Scientist: The target is a carrier domain-containing protein from Robiginitomaculum sp., and what we have may be just one domain of it. Carrier domains ferry chemical intermediates on a flexible arm attached to a conserved serine.
Target sequence: MNENAQKTDPLLADPVYQEIVMQIRPHAAKDVTITPQSVILSDLGMDSLAIMDFIFDLEDALDISIPMERIAEVQTLADLVTAVRKLQQEA
Starting binder, a minibinder of 87 residues: SPPPGSLFDERDQNRYYIYKALVDHSKGELPIDEAREVIARSLRGIGPDEEAVFRDFFEGLLRTPLSRAELSAAMARFKDRVAAALQ

Backbone model:
């Protein structure tokens, strides 16, 4: 009775994921739980302008520019971590 | 170019392109002529009366040195004006 692997999810310790959570929290609904599997469009109580502001805050915090074609591949916060990591490695 | 992303429907993608052009211009990362062209492309198909009003609105934002918070507030006001114009 120990099949809960959430304590071993490497994303929870990932600095990019931690920064994403920090930057999205002011834009998300106050009572919502934020997880790597949260779907950005639907799970966080954010309208489209709030999502745009979050993306720009994240770009500023990480000193990156996220092209629209990379945003198109993102549904969850985990997807966004992957997209940001790829951008940081290509720099 | 890849298809539009799942985060935004087509209307929101046009607003995203406008907002990003304004932000990138305010940071000195996008020349004003290129920002103006992005905005013009994103406004096509609205209708000639509405397009002219919205173009004048965004031209005013381009010519004013605004903080990111001020741009965000302006985009919120634009959303309300679009909703009102659809009446």
How does the starting design sit?

Colleague: In the model, the binder lays its first helix, the loop before it and part of its fourth helix against the target. The binder's L7 and F8, in that loop, reach a greasy patch that includes the target's I40, I51, M52, I55, M68 and I71. Along helix 1, Y16 and Y19 pack around M52 and F56, D12 and R15 hydrogen-bond to S48, and K20 and K27 form salt bridges with E59 and D60. From helix 4, R68 pairs with D57 and D60, while S72 hydrogen-bonds to D53. The structures are modelled, and every effect on binding we discuss comes from a computed interface score, not from an experiment.

Scientist: Start with the loop. L7→A trims a leucine that packs on the target's I40 and I71. What happens?

Colleague: The mutation is disfavored by the calculation, so the starting design remains the running best. A7 only grazes L41, I71, A72 and V74, and the neighboring F8 loses its packing on I55. Probably the shorter side chain leaves greasy surface uncovered.

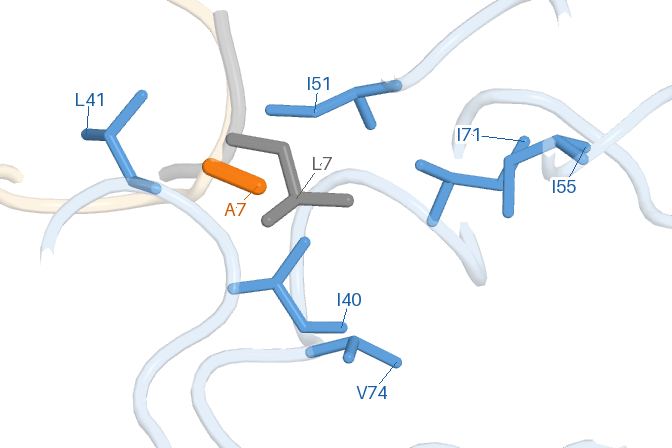
L7→A in close-up, with the old side chain gray, the new one orange and the target's I40, L41, I51, I55, I71 and V74 blue. Throughout, dashed lines are the polar contacts of just the one model drawn; the text goes by what most predictions agree on, which may be fewer bonds.

Scientist: Next door, F8→V replaces a ring that packs on S48, I51, M52, I55, M68 and I71.

Colleague: This one is predicted to impair binding, and F8 stays. Of all those contacts, V8 keeps only the packing on M68. Valine is likely too small to fill the space the ring occupies.

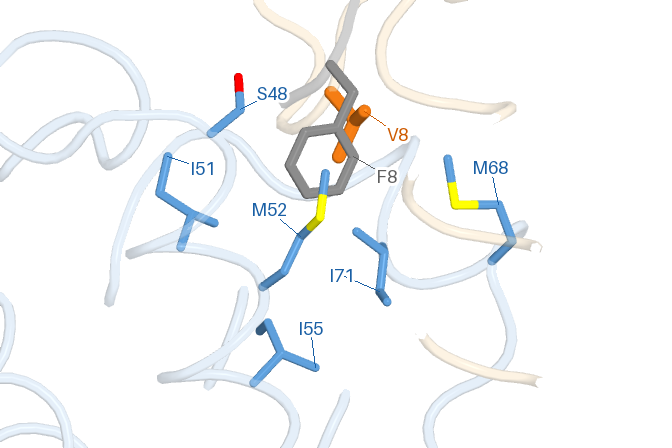
F8→V in close-up, with the target's S48, I51, M52, I55, M68 and I71.

Scientist: Now helix 1. Y19 packs on L49, M52, D53 and F56 and hydrogen-bonds to D53. How does Y19→W do?

Colleague: It is computed to be strongly unfavorable, and the running best is unchanged. W19 still packs on M52 and F56 but loses L49 and D53, including the hydrogen bond. The binder's K79 gains packing on L49 as M75 gives it up. The missing tyrosine hydroxyl is a plausible part of the cost.

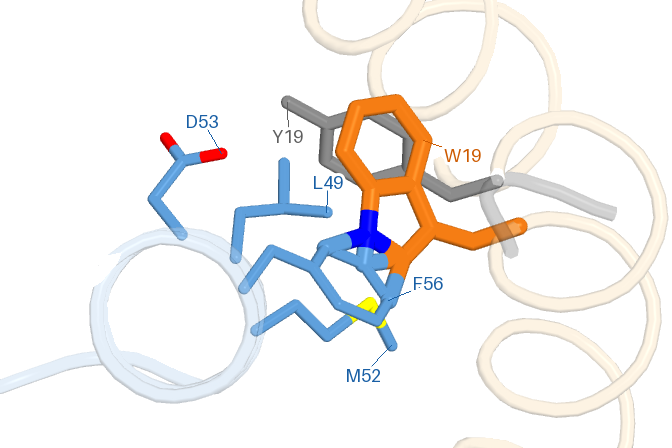
Y19→W in close-up, with the target's L49, M52, D53 and F56.

Scientist: And Y19→I, at the same position, with the same contacts at stake?

Colleague: A large predicted loss again, so Y19 remains. The model doesn't place this variant reliably against the target, so there are no new contacts to read. Isoleucine offers neither the ring nor the hydroxyl, which may be why.

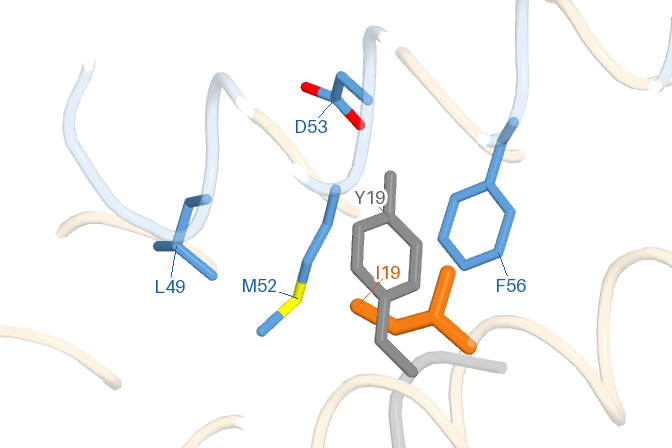
Y19→I in close-up, with the target's L49, M52, D53 and F56.

Scientist: Back to L7, which packs on I40 and I71. What does an acid do there, L7→E?

Colleague: The mutation is predicted to be highly damaging and isn't kept. Here too the model gives no trustworthy placement. A negative charge facing a greasy patch is a likely problem.

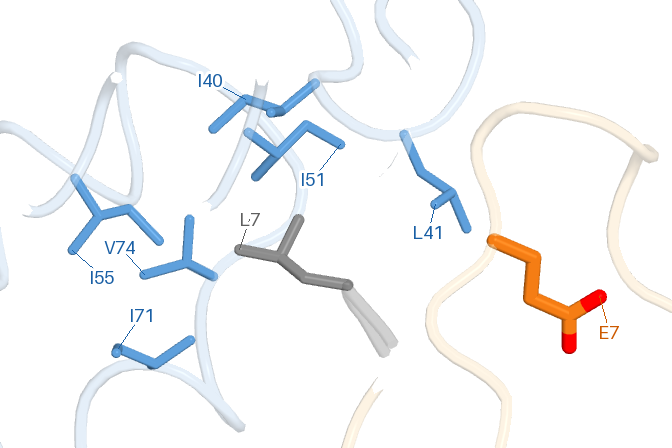
L7→E in close-up, laid onto the earlier design's pose, with the target's I40, L41, I51, I55, I71 and V74.

Scientist: Then the opposite charge, L7→R, in place of the same leucine?

Colleague: It is also strongly disfavored by the calculation, and L7 stays. R7 makes only glancing contact with L41, A72 and V74. F8 picks up L41 but drops M52 and I55, and R68 loses its hydrogen bond to the backbone of D53. With either sign of charge doing badly, the spot seems to want a greasy side chain.

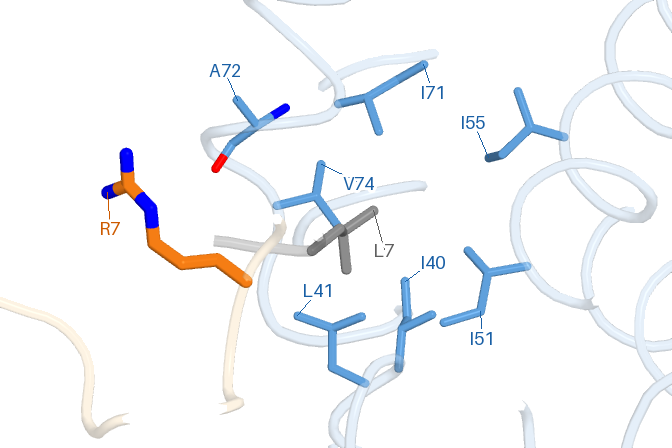
L7→R in close-up, with the target's I40, L41, I51, I55, I71, A72 and V74.

Scientist: R15, on helix 1, hydrogen-bonds to the target's S48. What about R15→H?

Colleague: It is predicted to improve binding, and the design carrying H15 becomes the running best. H15 itself does little beyond brushing M52. Meanwhile the binder's K79, on helix 4, takes up a hydrogen bond to S48, which may make up for the one R15 gives away. That accounts for a draw better than for a gain.

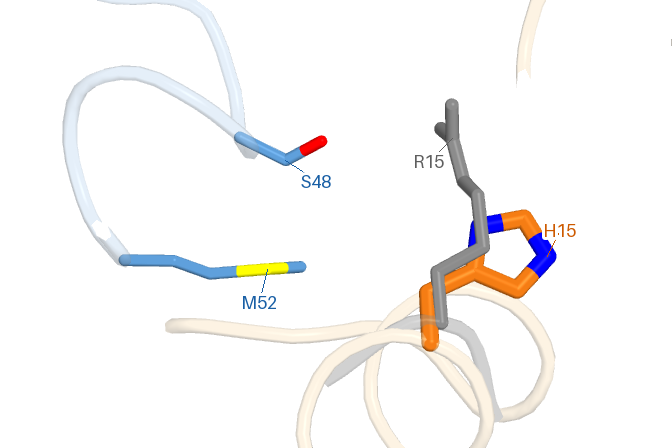
R15→H in close-up, with the target's S48 and M52.

Scientist: On that new background, Y16 packs on M52, F56, M68 and I71. Y16→F removes only its hydroxyl. Does that matter?

Colleague: The calculation finds it unfavorable, so Y16 is retained. F16 keeps all of that packing and even adds I55, so the contacts don't explain the loss. They only show that packing isn't the whole story here.

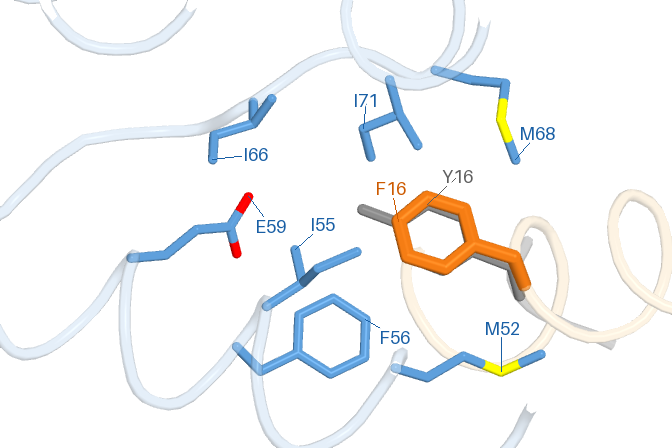
Y16→F in close-up, with the target's M52, I55, F56, E59, I66, M68 and I71.

Scientist: And Y16→W, a larger ring against the same residues?

Colleague: That is predicted to be tolerated, with essentially no change, so it isn't carried forward. W16 touches the same set as phenylalanine does, I55 included. Unlike phenylalanine, tryptophan has a polar group on its ring, which could be why it fares better.

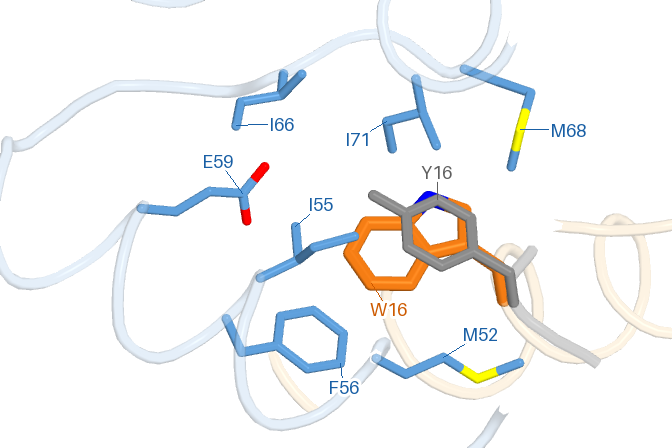
Y16→W in close-up, with the target's M52, I55, F56, E59, I66, M68 and I71.

Scientist: S6 sits at the edge of the loop, just grazing L41 and A72. How does S6→A fare?

Colleague: It is predicted to be advantageous, and A6 joins H15 in the running best. A6 touches only L41, and lightly. Elsewhere, Y16 gains a hydrogen bond to the backbone of I66, Y19 loses its packing on D53, and the binder's D24 comes near E59, a like charge. The new hydrogen bond may help, but how so small a change at position 6 would bring it about isn't clear.

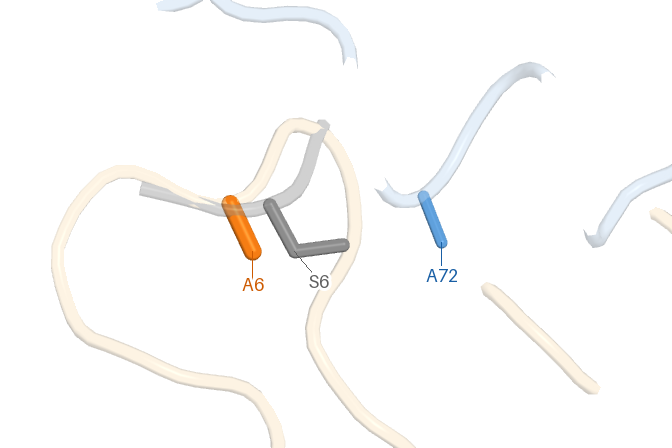
S6→A in close-up, with the target's A72.

Scientist: D12 hydrogen-bonds to S48 and packs on S48 and M52. What if it becomes greasy, D12→M?

Colleague: A large predicted loss, so D12 stays. M12 still packs on S48 but can't replace the hydrogen bond. F8 lets go of S48, Y16 loses its bond to the I66 backbone, and K20 loses one to S65, while Y19 regains D53 and M75 regains L49. Swapping a polar partner of S48 for a greasy one is the likely fault.

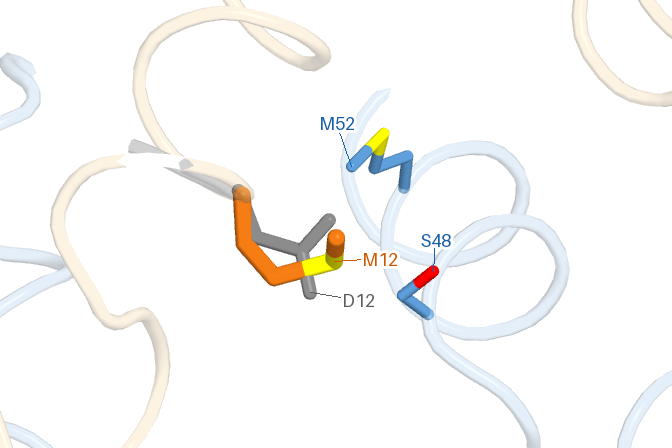
D12→M in close-up, with the target's S48 and M52.

Scientist: Same position, same contacts, but D12→P?

Colleague: The mutation is computed to be strongly unfavorable as well, and is dropped. P12 has no lasting contact with the target. F8 loses S48 and I55, and Q13 loses M68, although Y16 now packs on S48 and K20 gains M68 and a hydrogen bond to the backbone of I66. As with methionine, the side chain can't hydrogen-bond to S48.

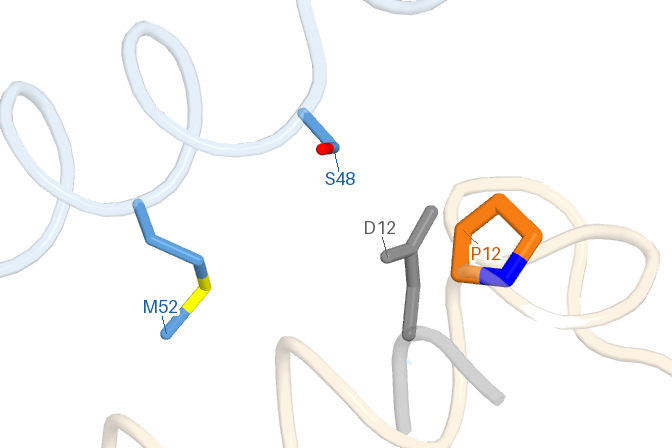
D12→P in close-up, with the target's S48 and M52.

Scientist: Y16 now packs on M52, I55, F56, M68 and I71 and hydrogen-bonds to the backbone of I66. Does Y16→F read differently on this background?

Colleague: No, it is again predicted to impair binding, and Y16 stays. All the packing survives, but the hydrogen bond goes. Y19 recovers D53, and D24 is no longer crowded against E59. This time losing the hydroxyl gives a plausible reason.

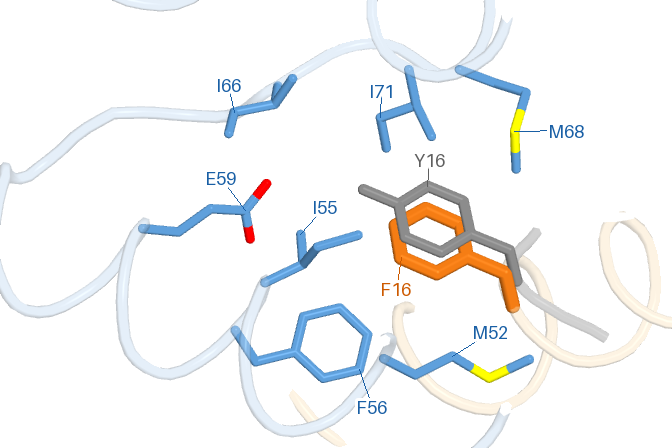
Y16→F on the later background in close-up, with the target's M52, I55, F56, E59, I66, M68 and I71.

Scientist: Y17 has a single packing contact, on M68. What does Y17→N do?

Colleague: A predicted gain, so N17 joins A6 and H15 in the running best. N17 merely brushes M68. F8 loses I55 and I71, while the backbone of L7 gains a hydrogen bond with the backbone of A72. Those changes pull both ways, so the contacts don't settle why it helps.

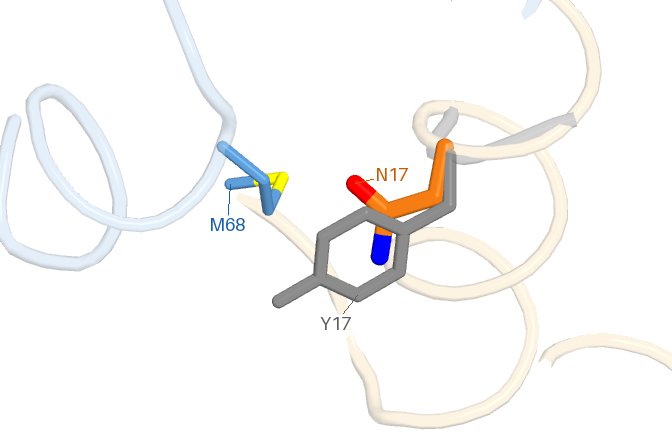
Y17→N in close-up, with the target's M68.

Scientist: Over on helix 4, S72 hydrogen-bonds to D53. How about S72→P?

Colleague: The calculation disfavors it, and S72 remains. P72 packs on D53 but no longer hydrogen-bonds to it. R68 also loses its packing on F56, while H15 gains M52 and Y19 gains D53. Proline's side chain has nothing polar to offer an acid, which is a reasonable suspect.

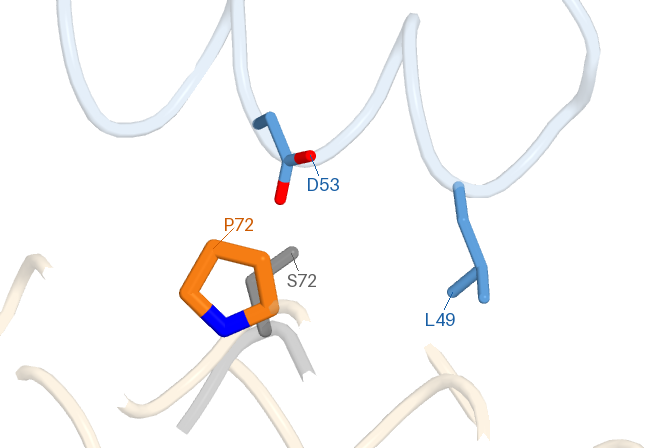
S72→P in close-up, with the target's L49 and D53.

Scientist: K20 is busy: it packs on F56, I66 and P67, pairs with E59 and hydrogen-bonds to S65. What about K20→F?

Colleague: It is predicted to be severely damaging, so K20 stays. The model finds no dependable placement for the variant. Phenylalanine can't supply the positive charge that E59 pairs with, a likely contributor.

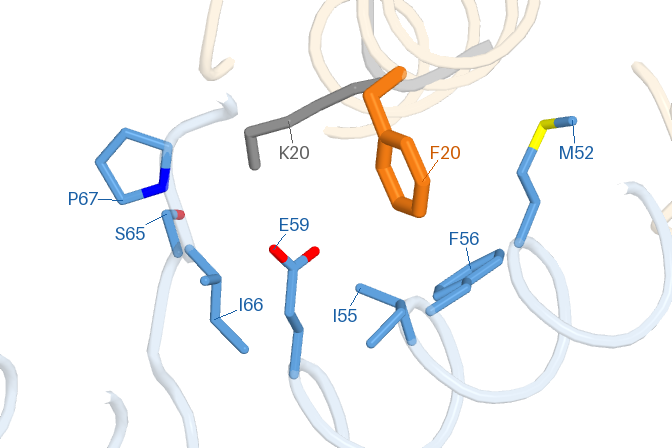
K20→F in close-up, with the target's M52, I55, F56, E59, S65, I66 and P67.

Scientist: K20→R keeps that charge, with the same contacts at stake. Is that enough?

Colleague: Apparently not: binding is predicted to be much weaker, and lysine is kept. R20 holds F56 and the salt bridge with E59 but loses S65, I66 and P67. The L7 backbone bond to A72 disappears too, though F8 regains I71 and D24 moves away from E59. Charge alone seems insufficient, and lysine's particular shape may suit this spot.

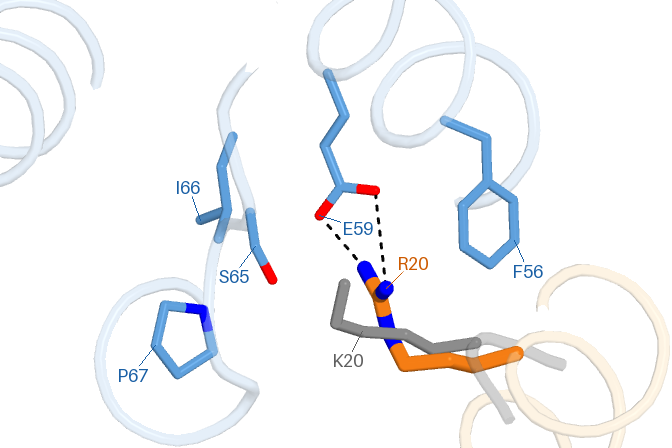
K20→R in close-up, with the target's F56, E59, S65, I66 and P67.

Scientist: K27 forms a salt bridge with D60. What happens with K27→Q?

Colleague: The mutation is predicted to be neutral, so the running best stands. Q27 swaps the salt bridge for a hydrogen bond to the same D60. A polar contact seems to be enough here, perhaps because R68 also pairs with D60.

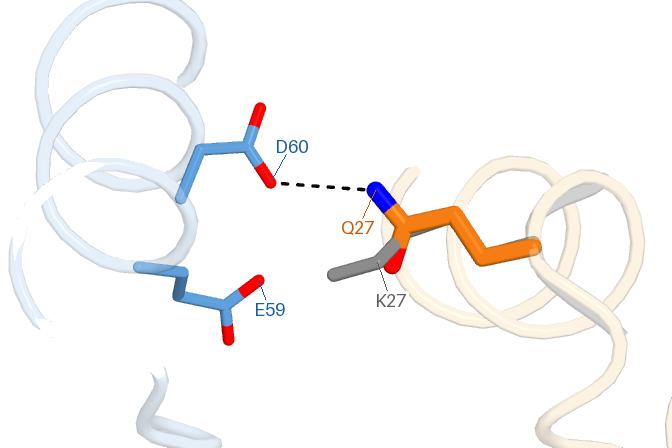
K27→Q in close-up, with the target's E59 and D60.

Scientist: So where does that leave the design?

Colleague: The overall best carries S6→A, R15→H and Y17→N, and its predicted gain over the start is large.
Final binder sequence: SPPPGALFDERDQNHYNIYKALVDHSKGELPIDEAREVIARSLRGIGPDEEAVFRDFFEGLLRTPLSRAELSAAMARFKDRVAAALQ

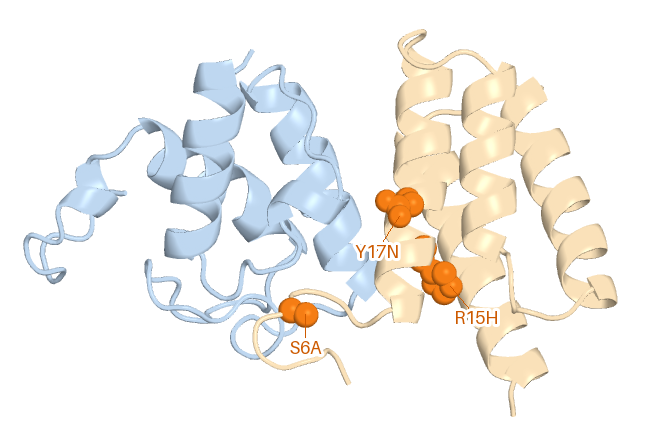
The whole final complex, with the target pale blue, the binder pale orange and the side chains that differ from the start shown as orange spheres.

Scientist: What does this target want from a binder?

Colleague: The predictions favor a greasy loop end, with leucine at L7 and a large ring at F8. Shortening either one costs, and a charge at L7 costs more. On helix 1, they favor an acid at D12 for S48, tyrosine at Y19 beside D53 and F56, and lysine at K20, where even arginine falls well short. Y16 should stay tyrosine or perhaps tryptophan, since phenylalanine loses on both backgrounds. K27 can be lysine or glutamine facing D60. On helix 4, S72 is favored over proline, and R68 pairs with D57 and D60, though no replacement is tried there.

The three gains all come at positions with few target contacts of their own. Each is tested singly, so each earns its own credit, but the contacts explain none of them fully. What to avoid is clearer: charge in the greasy patch, small side chains where a large one fills space, and greasy replacements for the polar partners of S48, D53 and E59.